Target, an immunity protein domain (CdiI) from Roseospira, possibly one domain of a longer chain: MAAFPHLDQLFGGYLHQDFDAVHGSFEEAVADFARTDPSRVEPLRQEMTRFLAHYGADADAEYTRRYGGDIALAAPDETAAALFGEIDALLVAAR
Binder at the start, a nanobody: QVQLQESGGGLVQPGGSLRLSCAASGTPLSSWTKGWYRQAPGKERELVASINVDPLLRYAESVEGRFTISRDNVKNTLYLQMNSLKPEDTAMYYCRDGPTNSWGQGTQVTVSS

A model of the two together, with the target as the first chain:
């Protein structure tokens, strides 16, 4: 099984079920991840790209298997690619 | 199965201190986000303090500077050191593991003259 340690850190430590209470918002949780250790921002961005490329059509199912207990893809049209795109934009803005 | 058990609550005078403990099993405290919540009579449960894997420490504004969250990864125990306690800190205090949506049974803290 392919490894994505920075995705694991993001969802386990920041984008978990309590992110709103702890960080105030989804956006601030991502910002806190980036500010706590800026050196992991680029590796995380690369992992999101590799995850989508590796799983292709299976990306949403694999996202849900790994991280759906933390942040679920809520609507039928919500995809891992769209969510990762939003996270990517937030990481760039927090630089 | 995650199990969390709080202890260390009690009755204390204003300005006093207490140290709460949360013994955890089934989850390493160093691996995910853990926290302390409290619920006062007639109020909603609120976050008091949290600690994650990095660690990142976060505190409610009402307790910052007075309370300190910490963990002992060998004993798998989460702590809340509460100093300069005020009557408004009176509440049931709960330990929580966010990723597993787990709560302890709670320990009562009462601050009264």
């Amino acid at each position: 099984m392919a490894a994505f340690p920075h995705l694991d850190q993001l969802f386990g430590g920041y984008l978990h079920q309590d992110f709103d209470a702890v960080h105030g918002s989804f956006e601030e949780a991502v910002a806190d991840f980036a500010r706590t250790d800026p050196s992991r921002v680029e590796p995380l961005r690369q992992e999101m790209t590799r995850f989508l490329a590796h799983y292709g059509a299976d990306a949403d199912a694999e996202y849900t298997r790994r991280y759906g207990g933390d942040i679920a893809l809520a609507a039928p049209d919500e995809t891992a690619a769209a969510l990762f795109g939003e996270i990517d934009a937030l990481l760039v803005a927090a630089r | 199965q995650v199990q969390l058990q709080e202890s260390g609550g009690g009755l204390v005078q204003p300005g006093g201190s207490l140290r709460l403990s949360c013994a955890a099993s089934g989850t390493p405290l160093s691996s995910w986000t853990k926290g302390w919540y409290r619920q006062a009579p007639g109020k909603e449960r609120e976050l008091v303090a949290s600690i994650n894997v990095d660690p990142l420490l976060r505190y409610a504004e009402s307790v910052e500077g007075r309370f300190t969250i910490s963990r002992d990864n060998v004993k798998n125990t989460l702590y809340l050191q509460m100093n300069s306690l005020k009557p408004e800190d009176t509440a049931m205090y709960y330990c929580r593991d966010g990723p597993t949506n787990s709560w302890g049974q709670g320990t009562q803290v009462t601050v009264s003259s």

Binder residues are numbered sequentially along the chain shown, not by an antibody scheme. Both the structures and the effects described here are expected from a structure prediction model, not measured, and may not reflect real binding.

The site on the target is mostly helical. G12, G13 and Y14 lie in one helical stretch, and A21, V22 and H23 in another. D32, T36, R40 and G69 also sit in helices, while H16, Q17 and D18 form a loop. The surface is mixed: acids at D18 and D32, a base at R40, an aromatic ring at Y14 and a greasy patch at A21 and V22.

In the starting model, the binder's CDR1 residues W32 and T33 meet the target's G12, G13 and H16. In CDR2, N52 and D54 reach Y14, with D54 also pairing with R40, while L56 and R58 lie near D32. In CDR3, R96 pairs with D18. The framework residues Y37 and L47 add contacts to D18 and to A21 and V22. Each trial below changes the best design so far, called the running best.

In trial 1, assume T33I + L56F were introduced. Is binding to the target predicted to drop?

Prediction: No, it is predicted to rise, and this pair becomes the running best. In CDR1, T33 hydrogen-bonds to the target's G12, G13 and H16; I33 keeps only the packing against H16. In CDR2, L56 touches Y14 and D32, and F56 adds H23. The larger aromatic side chain plausibly helps, but the two replacements come together, so neither can take the credit.

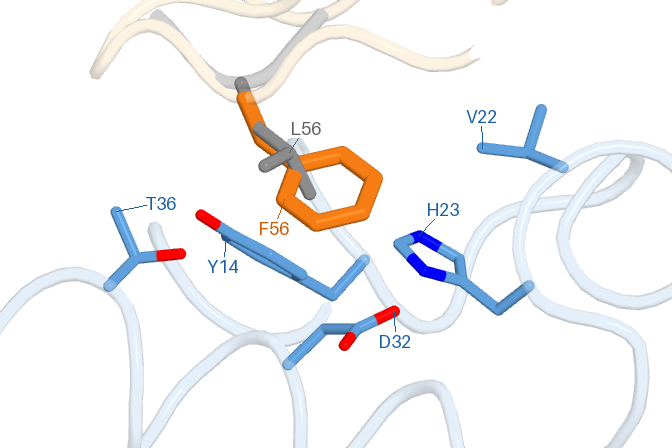
Close-up of L56F near the target's Y14, H23 and D32, with the old side chain gray, the new one orange and the target's residues blue. In every panel, a dashed line is a polar contact in that particular model; the text counts only contacts that most of the models share.

In trial 2, does W32T + D54E leave binding unchanged?

Prediction: No, binding goes down by a large margin, and the running best stays. W32, in CDR1, lies against the target's D8, Q9 and G12. D54, in CDR2, holds Y14 and R40 and touches T36. With both replaced, the model no longer places the binder dependably. T32 is much smaller than tryptophan, while E54 keeps the negative charge, but the pair doesn't show which change matters.

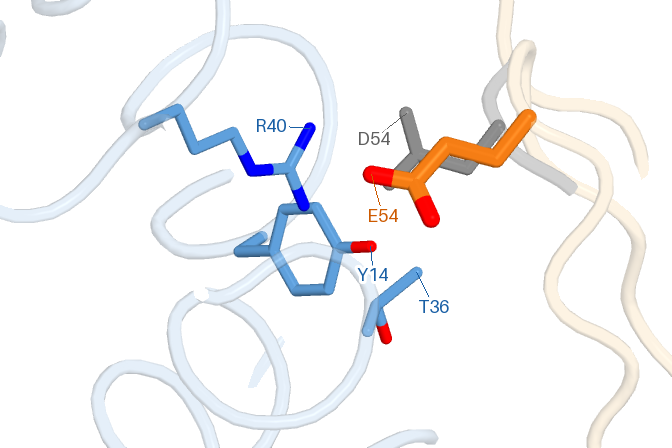
Close-up of D54E, laid onto the earlier design's pose, with the target's Y14, T36 and R40.

Following F56V + R96L in trial 3, how does the binder compare with the running best in its binding to the target?

Prediction: It binds far worse than the reference, which is kept. F56 packs against the target's Y14, H23 and D32, and R96, in CDR3, forms a salt bridge with D18. Valine is smaller and has no ring; leucine has no charge to offer D18. Either loss could contribute, and the model gives no reliable pose to separate them.

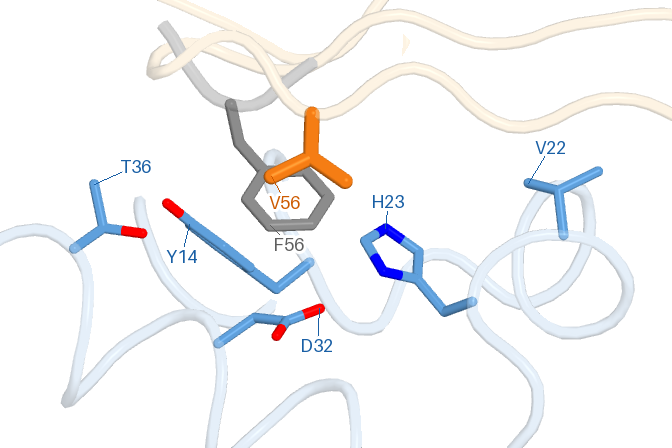
Close-up of F56V with the target's Y14, H23 and D32.

For trial 4, assume I33D + R58Q + R96G were introduced. Is binding predicted to drop?

Prediction: Yes, it is predicted to drop steeply, so the running best is unchanged. I33 rests on the target's H16, R58 on V22, and R96 pairs with D18. The trio puts a charge where a greasy side chain was and removes two positive charges from a site containing acids. That is a likely reason for the fall, though the share of each replacement is unknown.

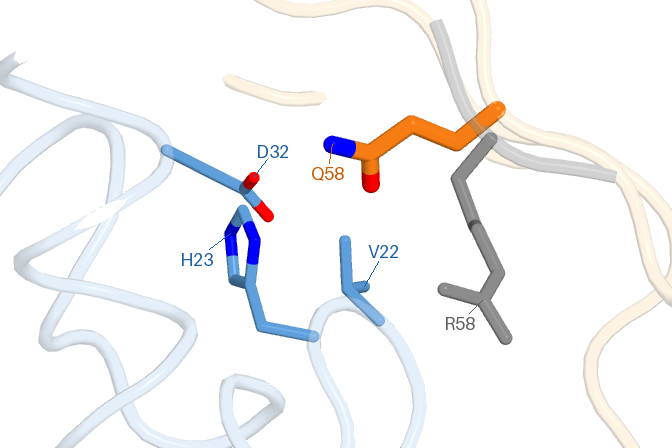
Close-up of R58Q, laid onto the earlier design's pose, with the target's V22 and D32.

In trial 5, does S50G leave binding unchanged?

Prediction: No, binding goes down, and far down; the running best stays. S50, in CDR2, makes only slight contact with the target's V22. Glycine removes the side chain, yet so small a contact doesn't explain so large a predicted loss. The cause remains open.

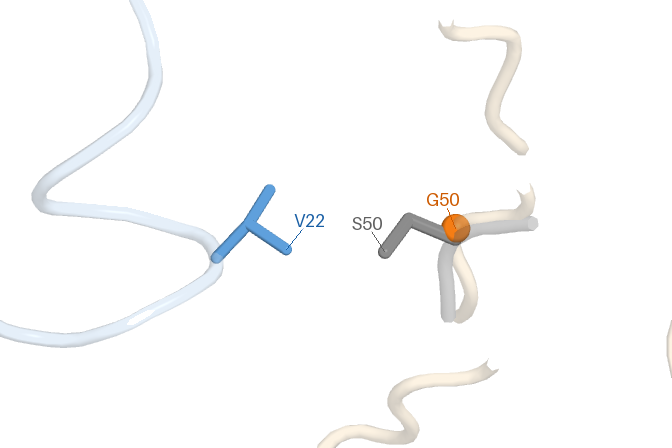
Close-up of S50G beside the target's V22.

Following R96K in trial 6, how does the binder compare with the running best?

Prediction: It binds comparably, and the running best is not replaced. R96 packs against the target's D18 and forms a salt bridge with it. K96 keeps the salt bridge but not the packing, and the backbone hydrogen bond from the binder's G98 to Q17 also disappears. The retained positive charge probably accounts for the level result.

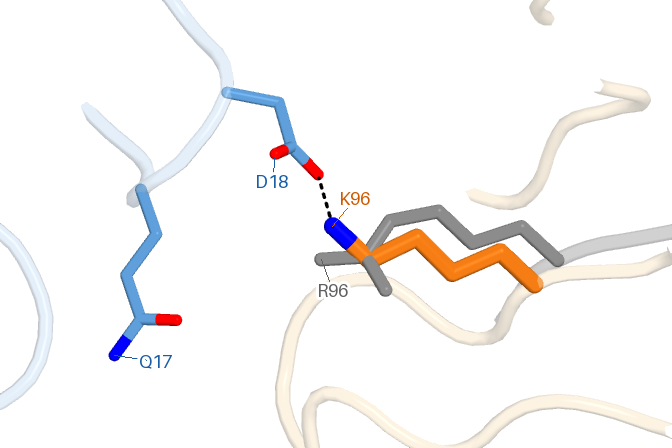
Close-up of R96K with the target's Q17 and D18.

In trial 7, assume R96M were introduced. Is binding to the target predicted to drop?

Prediction: Yes, predicted to drop by a large margin, leaving the running best in place. Methionine is long, like arginine, but uncharged, so it cannot form the salt bridge with the target's D18. The model loses its confident placement of the binder. Because this replacement stands alone, it suggests that charge matters here more than length.

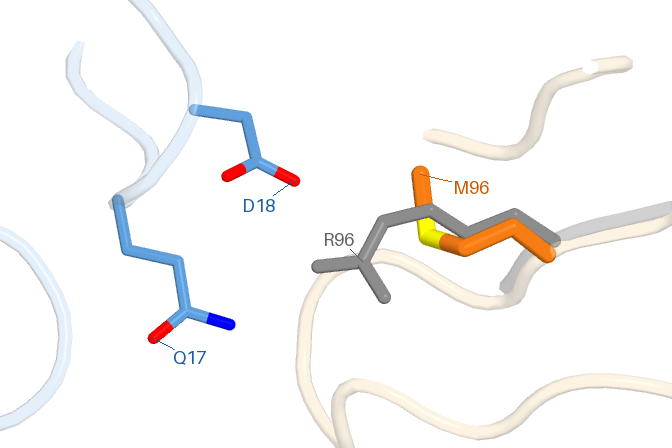
Close-up of R96M with the target's Q17 and D18.

In trial 8, does W32Y + I33S leave binding unchanged?

Prediction: No, binding goes down sharply, and the running best stays. W32 covers the target's D8, Q9 and G12, and its neighbor I33 packs against H16. Tyrosine is still aromatic, but serine is small and polar and offers H16 little greasy surface. That may be part of the reason, although the joint replacement leaves the blame undivided.

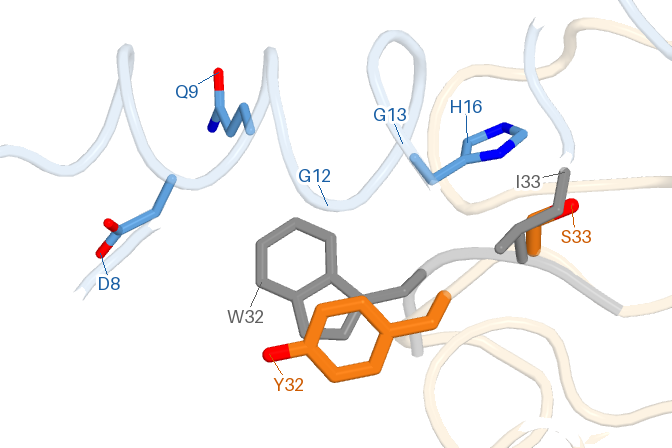
Close-up of W32Y + I33S, laid onto the earlier design's pose, with the target's D8, Q9, G12 and H16.

Following F56G in trial 9, how does the binder compare with the running best in its binding to the target?

Prediction: It binds far worse than the reference, which is retained. F56 touches the target's Y14, H23 and D32, and glycine has no side chain to replace those contacts. No dependable pose remains. With nothing else altered, the fall points to a real need, within the model, for a side chain at this CDR2 position.

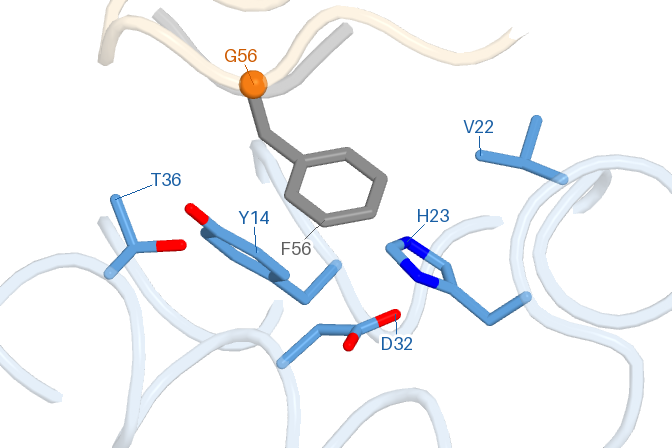
Close-up of F56G, laid onto the earlier design's pose, with the target's Y14, H23 and D32.

For trial 10, assume W32N + L57I + N101R were introduced. Is binding predicted to drop?

Prediction: No, it is predicted to rise, and all three replacements are carried forward. N32 gives up the tryptophan's contacts with the target's D8 and Q9 but hydrogen-bonds to the backbone of G12. In CDR3, N101 has only a faint contact with Q17, whereas R101 packs on Q17 and hydrogen-bonds to the backbone of G69. Position 57 has no steady contact before or after. R96 loses its packing on D18. The new polar contacts may outweigh the losses, but the trio cannot be divided.

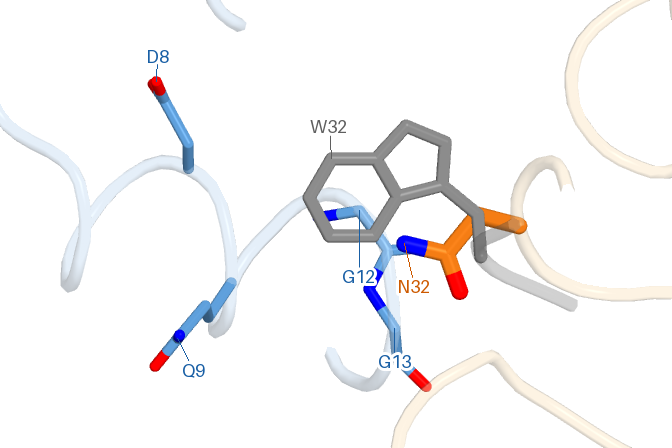
Close-up of W32N with the target's D8, Q9 and G12.

In trial 11, does N32G leave binding unchanged?

Prediction: No, binding goes down, plainly but without collapse, and the running best stays. N32 hydrogen-bonds to the backbone of the target's G12 and packs against it. Glycine has no side chain to do either, and only a trace of contact remains. Losing that polar group is the likely reason.

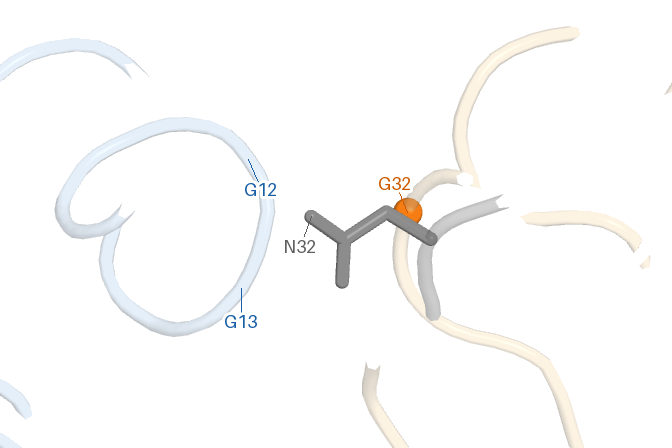
Close-up of N32G with the target's G12 and G13.

Following I33H + N52Y in trial 12, how does the binder compare with the running best?

Prediction: It binds far worse than the reference, which stays. I33 packs against the target's H16, while N52, in CDR2, hydrogen-bonds to the backbone of G13 and packs there. Histidine is more polar than isoleucine, and tyrosine is much bulkier than asparagine. Either mismatch could matter, but the model offers no trustworthy pose to judge by.

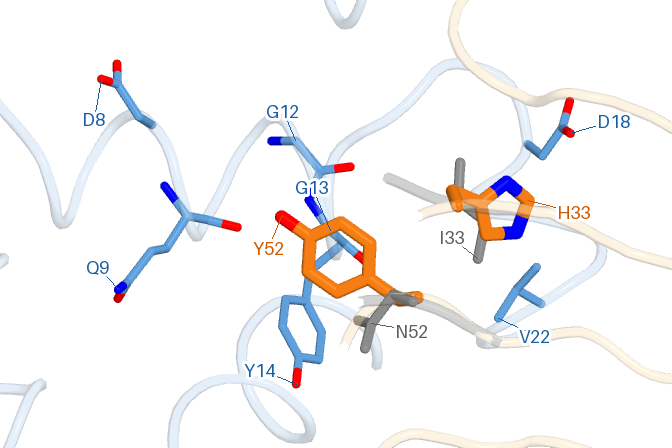
Close-up of N52Y + I33H, laid onto the earlier design's pose, with the target's G12, G13 and Y14.

In trial 13, assume I33V + D54E were introduced. Is binding to the target predicted to drop?

Prediction: No, it is predicted to stay level, and the running best is kept. V33 still packs against the target's H16. E54 keeps the hydrogen bond to Y14 and the salt bridge with R40, losing only the touch on T36. Both replacements preserve the character of the side chain, greasy at 33 and acidic at 54, which probably explains the small effect.

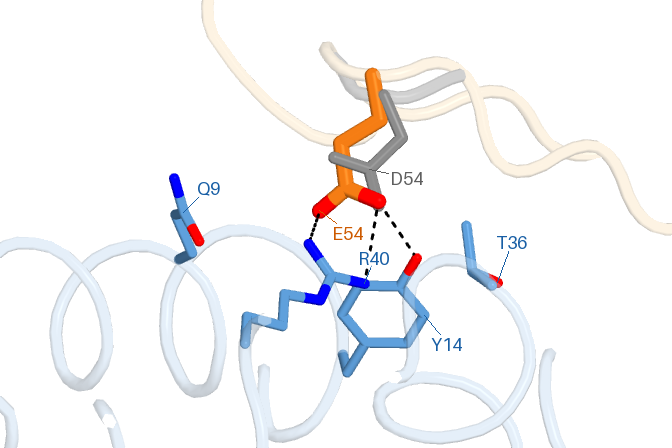
Close-up of D54E with the target's Y14, T36 and R40.

In trial 14, does G98V leave binding unchanged?

Prediction: No, binding goes up, and V98 joins the running best. In CDR3, G98 offers the target only a backbone hydrogen bond to Q17. V98 instead packs against H16, Q17 and D18. The added greasy side chain is the likely source of the gain, and no other replacement clouds the comparison.

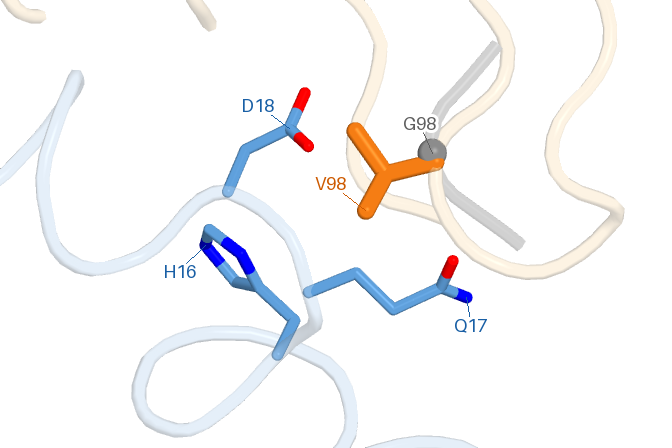
Close-up of G98V with the target's H16, Q17 and D18.

Following N52Q in trial 15, how does the binder compare with the running best in its binding to the target?

Prediction: It binds far worse than the reference, which remains. N52 hydrogen-bonds to the backbone of the target's G13 and packs on it. Glutamine carries the same amide group on a longer side chain, yet the confident pose is lost. Size, rather than polarity, therefore seems to be the problem.

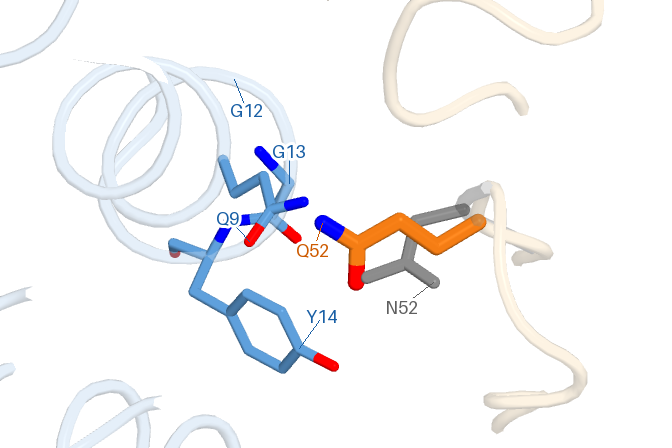
Close-up of N52Q, laid onto the earlier design's pose, with the target's G12, G13 and Y14.

For trial 16, assume I33F + F56G were introduced. Is binding predicted to drop?

Prediction: Yes, predicted to drop heavily, and the running best stays. I33 packs on the target's H16, and F56 on Y14, H23 and D32. The pair adds a ring in CDR1 and removes one from CDR2. The missing side chain at 56 could account for the fall by itself, as it did in trial 9, so little can be learned about F33.

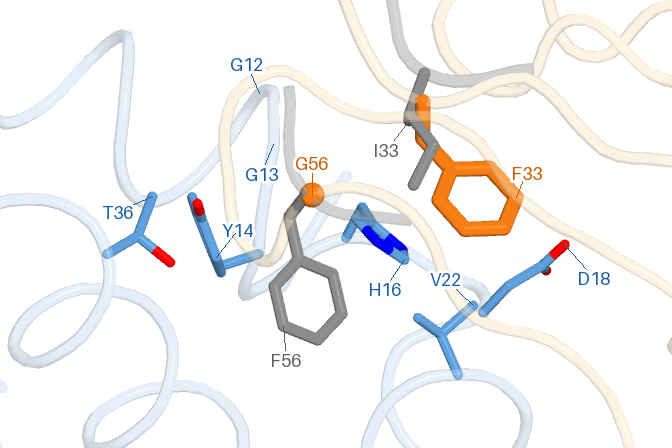
Close-up of I33F + F56G, laid onto the earlier design's pose, with the target's Y14, H16 and T36.

In trial 17, does D54Y leave binding unchanged?

Prediction: No, binding goes down by a wide margin, and the running best is kept. D54 hydrogen-bonds to the target's Y14, touches T36 and forms a salt bridge with R40. Tyrosine is bulky and has no negative charge for R40. Losing that charge pairing is a probable cause, though the extra size may also count.

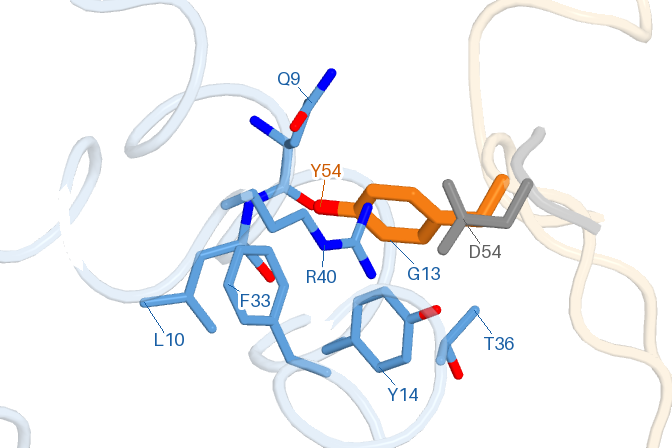
Close-up of D54Y, laid onto the earlier design's pose, with the target's Y14, T36 and R40.

Following I33L + F56Y + R58L in trial 18, how does the binder compare with the running best?

Prediction: It binds far worse than the reference, which is retained. I33 packs on the target's H16, F56 on Y14, H23 and D32, and R58 pairs with D32 while also holding V22. Two of the replacements are close in size to the originals, but L58 drops a positive charge facing D32. That loss is a reasonable suspect, not an isolated cause.

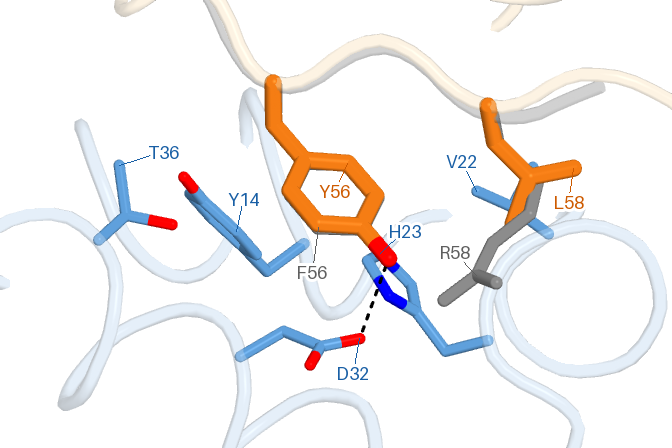
Close-up of F56Y + R58L with the target's Y14, V22, H23 and D32.

In trial 19, assume S50L + F56W + R58S were introduced. Is binding to the target predicted to drop?

Prediction: Yes, predicted to drop steeply, so the running best stands. S50 only grazes the target's V22, F56 packs on Y14, H23 and D32, and R58 holds V22 and D32. The trio brings in two larger side chains and again removes the charge at 58. Crowding and the lost salt bridge are both plausible, and the model cannot tell them apart.

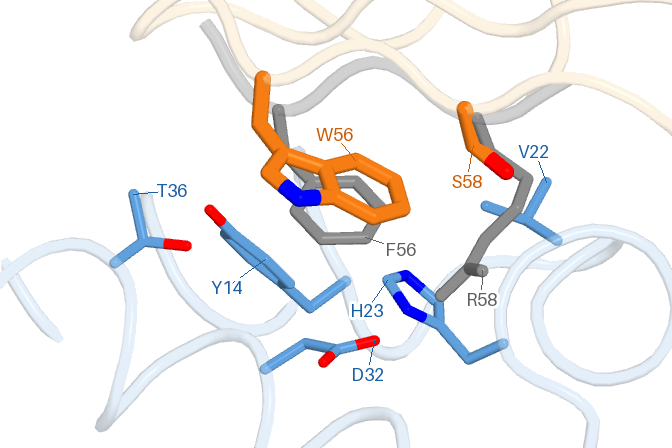
Close-up of F56W + R58S, laid onto the earlier design's pose, with the target's Y14, V22, H23 and D32.

The trials end here, and the overall best is the design from trial 14. It carries T33I, L56F, W32N, L57I, N101R and G98V, and is predicted to bind far better than the start.

Best design: QVQLQESGGGLVQPGGSLRLSCAASGTPLSSNIKGWYRQAPGKERELVASINVDPFIRYAESVEGRFTISRDNVKNTLYLQMNSLKPEDTAMYYCRDVPTRSWGQGTQVTVSS

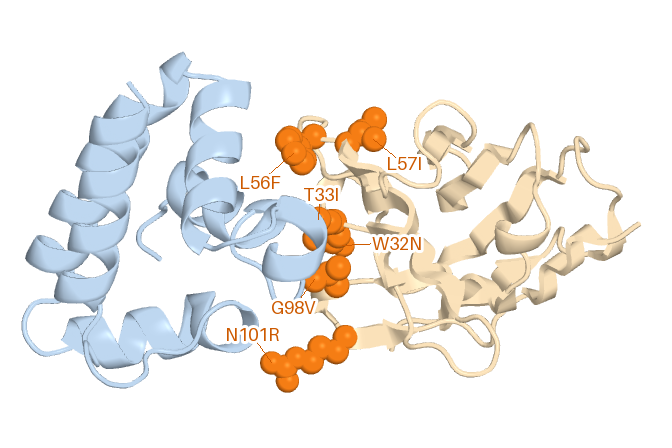
The whole final complex, target pale blue and binder pale orange, with the side chains that differ from the start as orange spheres.

What does this target want from a binder? The predictions favor a CDR2 that keeps N52 for the backbone of the target's G13, since even glutamine fails there alone. They favor an acid at 54 for Y14 and R40: glutamate holds level beside I33V, while tyrosine fails. At 56 they favor phenylalanine against Y14, H23 and D32. Glycine clearly fails, but valine, tyrosine and tryptophan were tried only in combination. R58 suits D32 and V22, though its replacements never came alone. S50 is best left as it is, for reasons the contacts don't show.

In CDR1, a greasy, branched isoleucine or valine at 33 suits H16, with the alternatives tested only in company. At 32, asparagine is favored over glycine for its bond to G12. In CDR3, position 96 needs a positive charge for D18, as arginine or lysine. Valine at 98 adds useful packing on H16, Q17 and D18, and arginine at 101 reaches Q17 and G69, though its own share of the gain is unknown.

What the predictions warn against is removing the charges that face D18 and R40, emptying position 56, or enlarging position 52. Whether any of these designs really binds remains to be tested.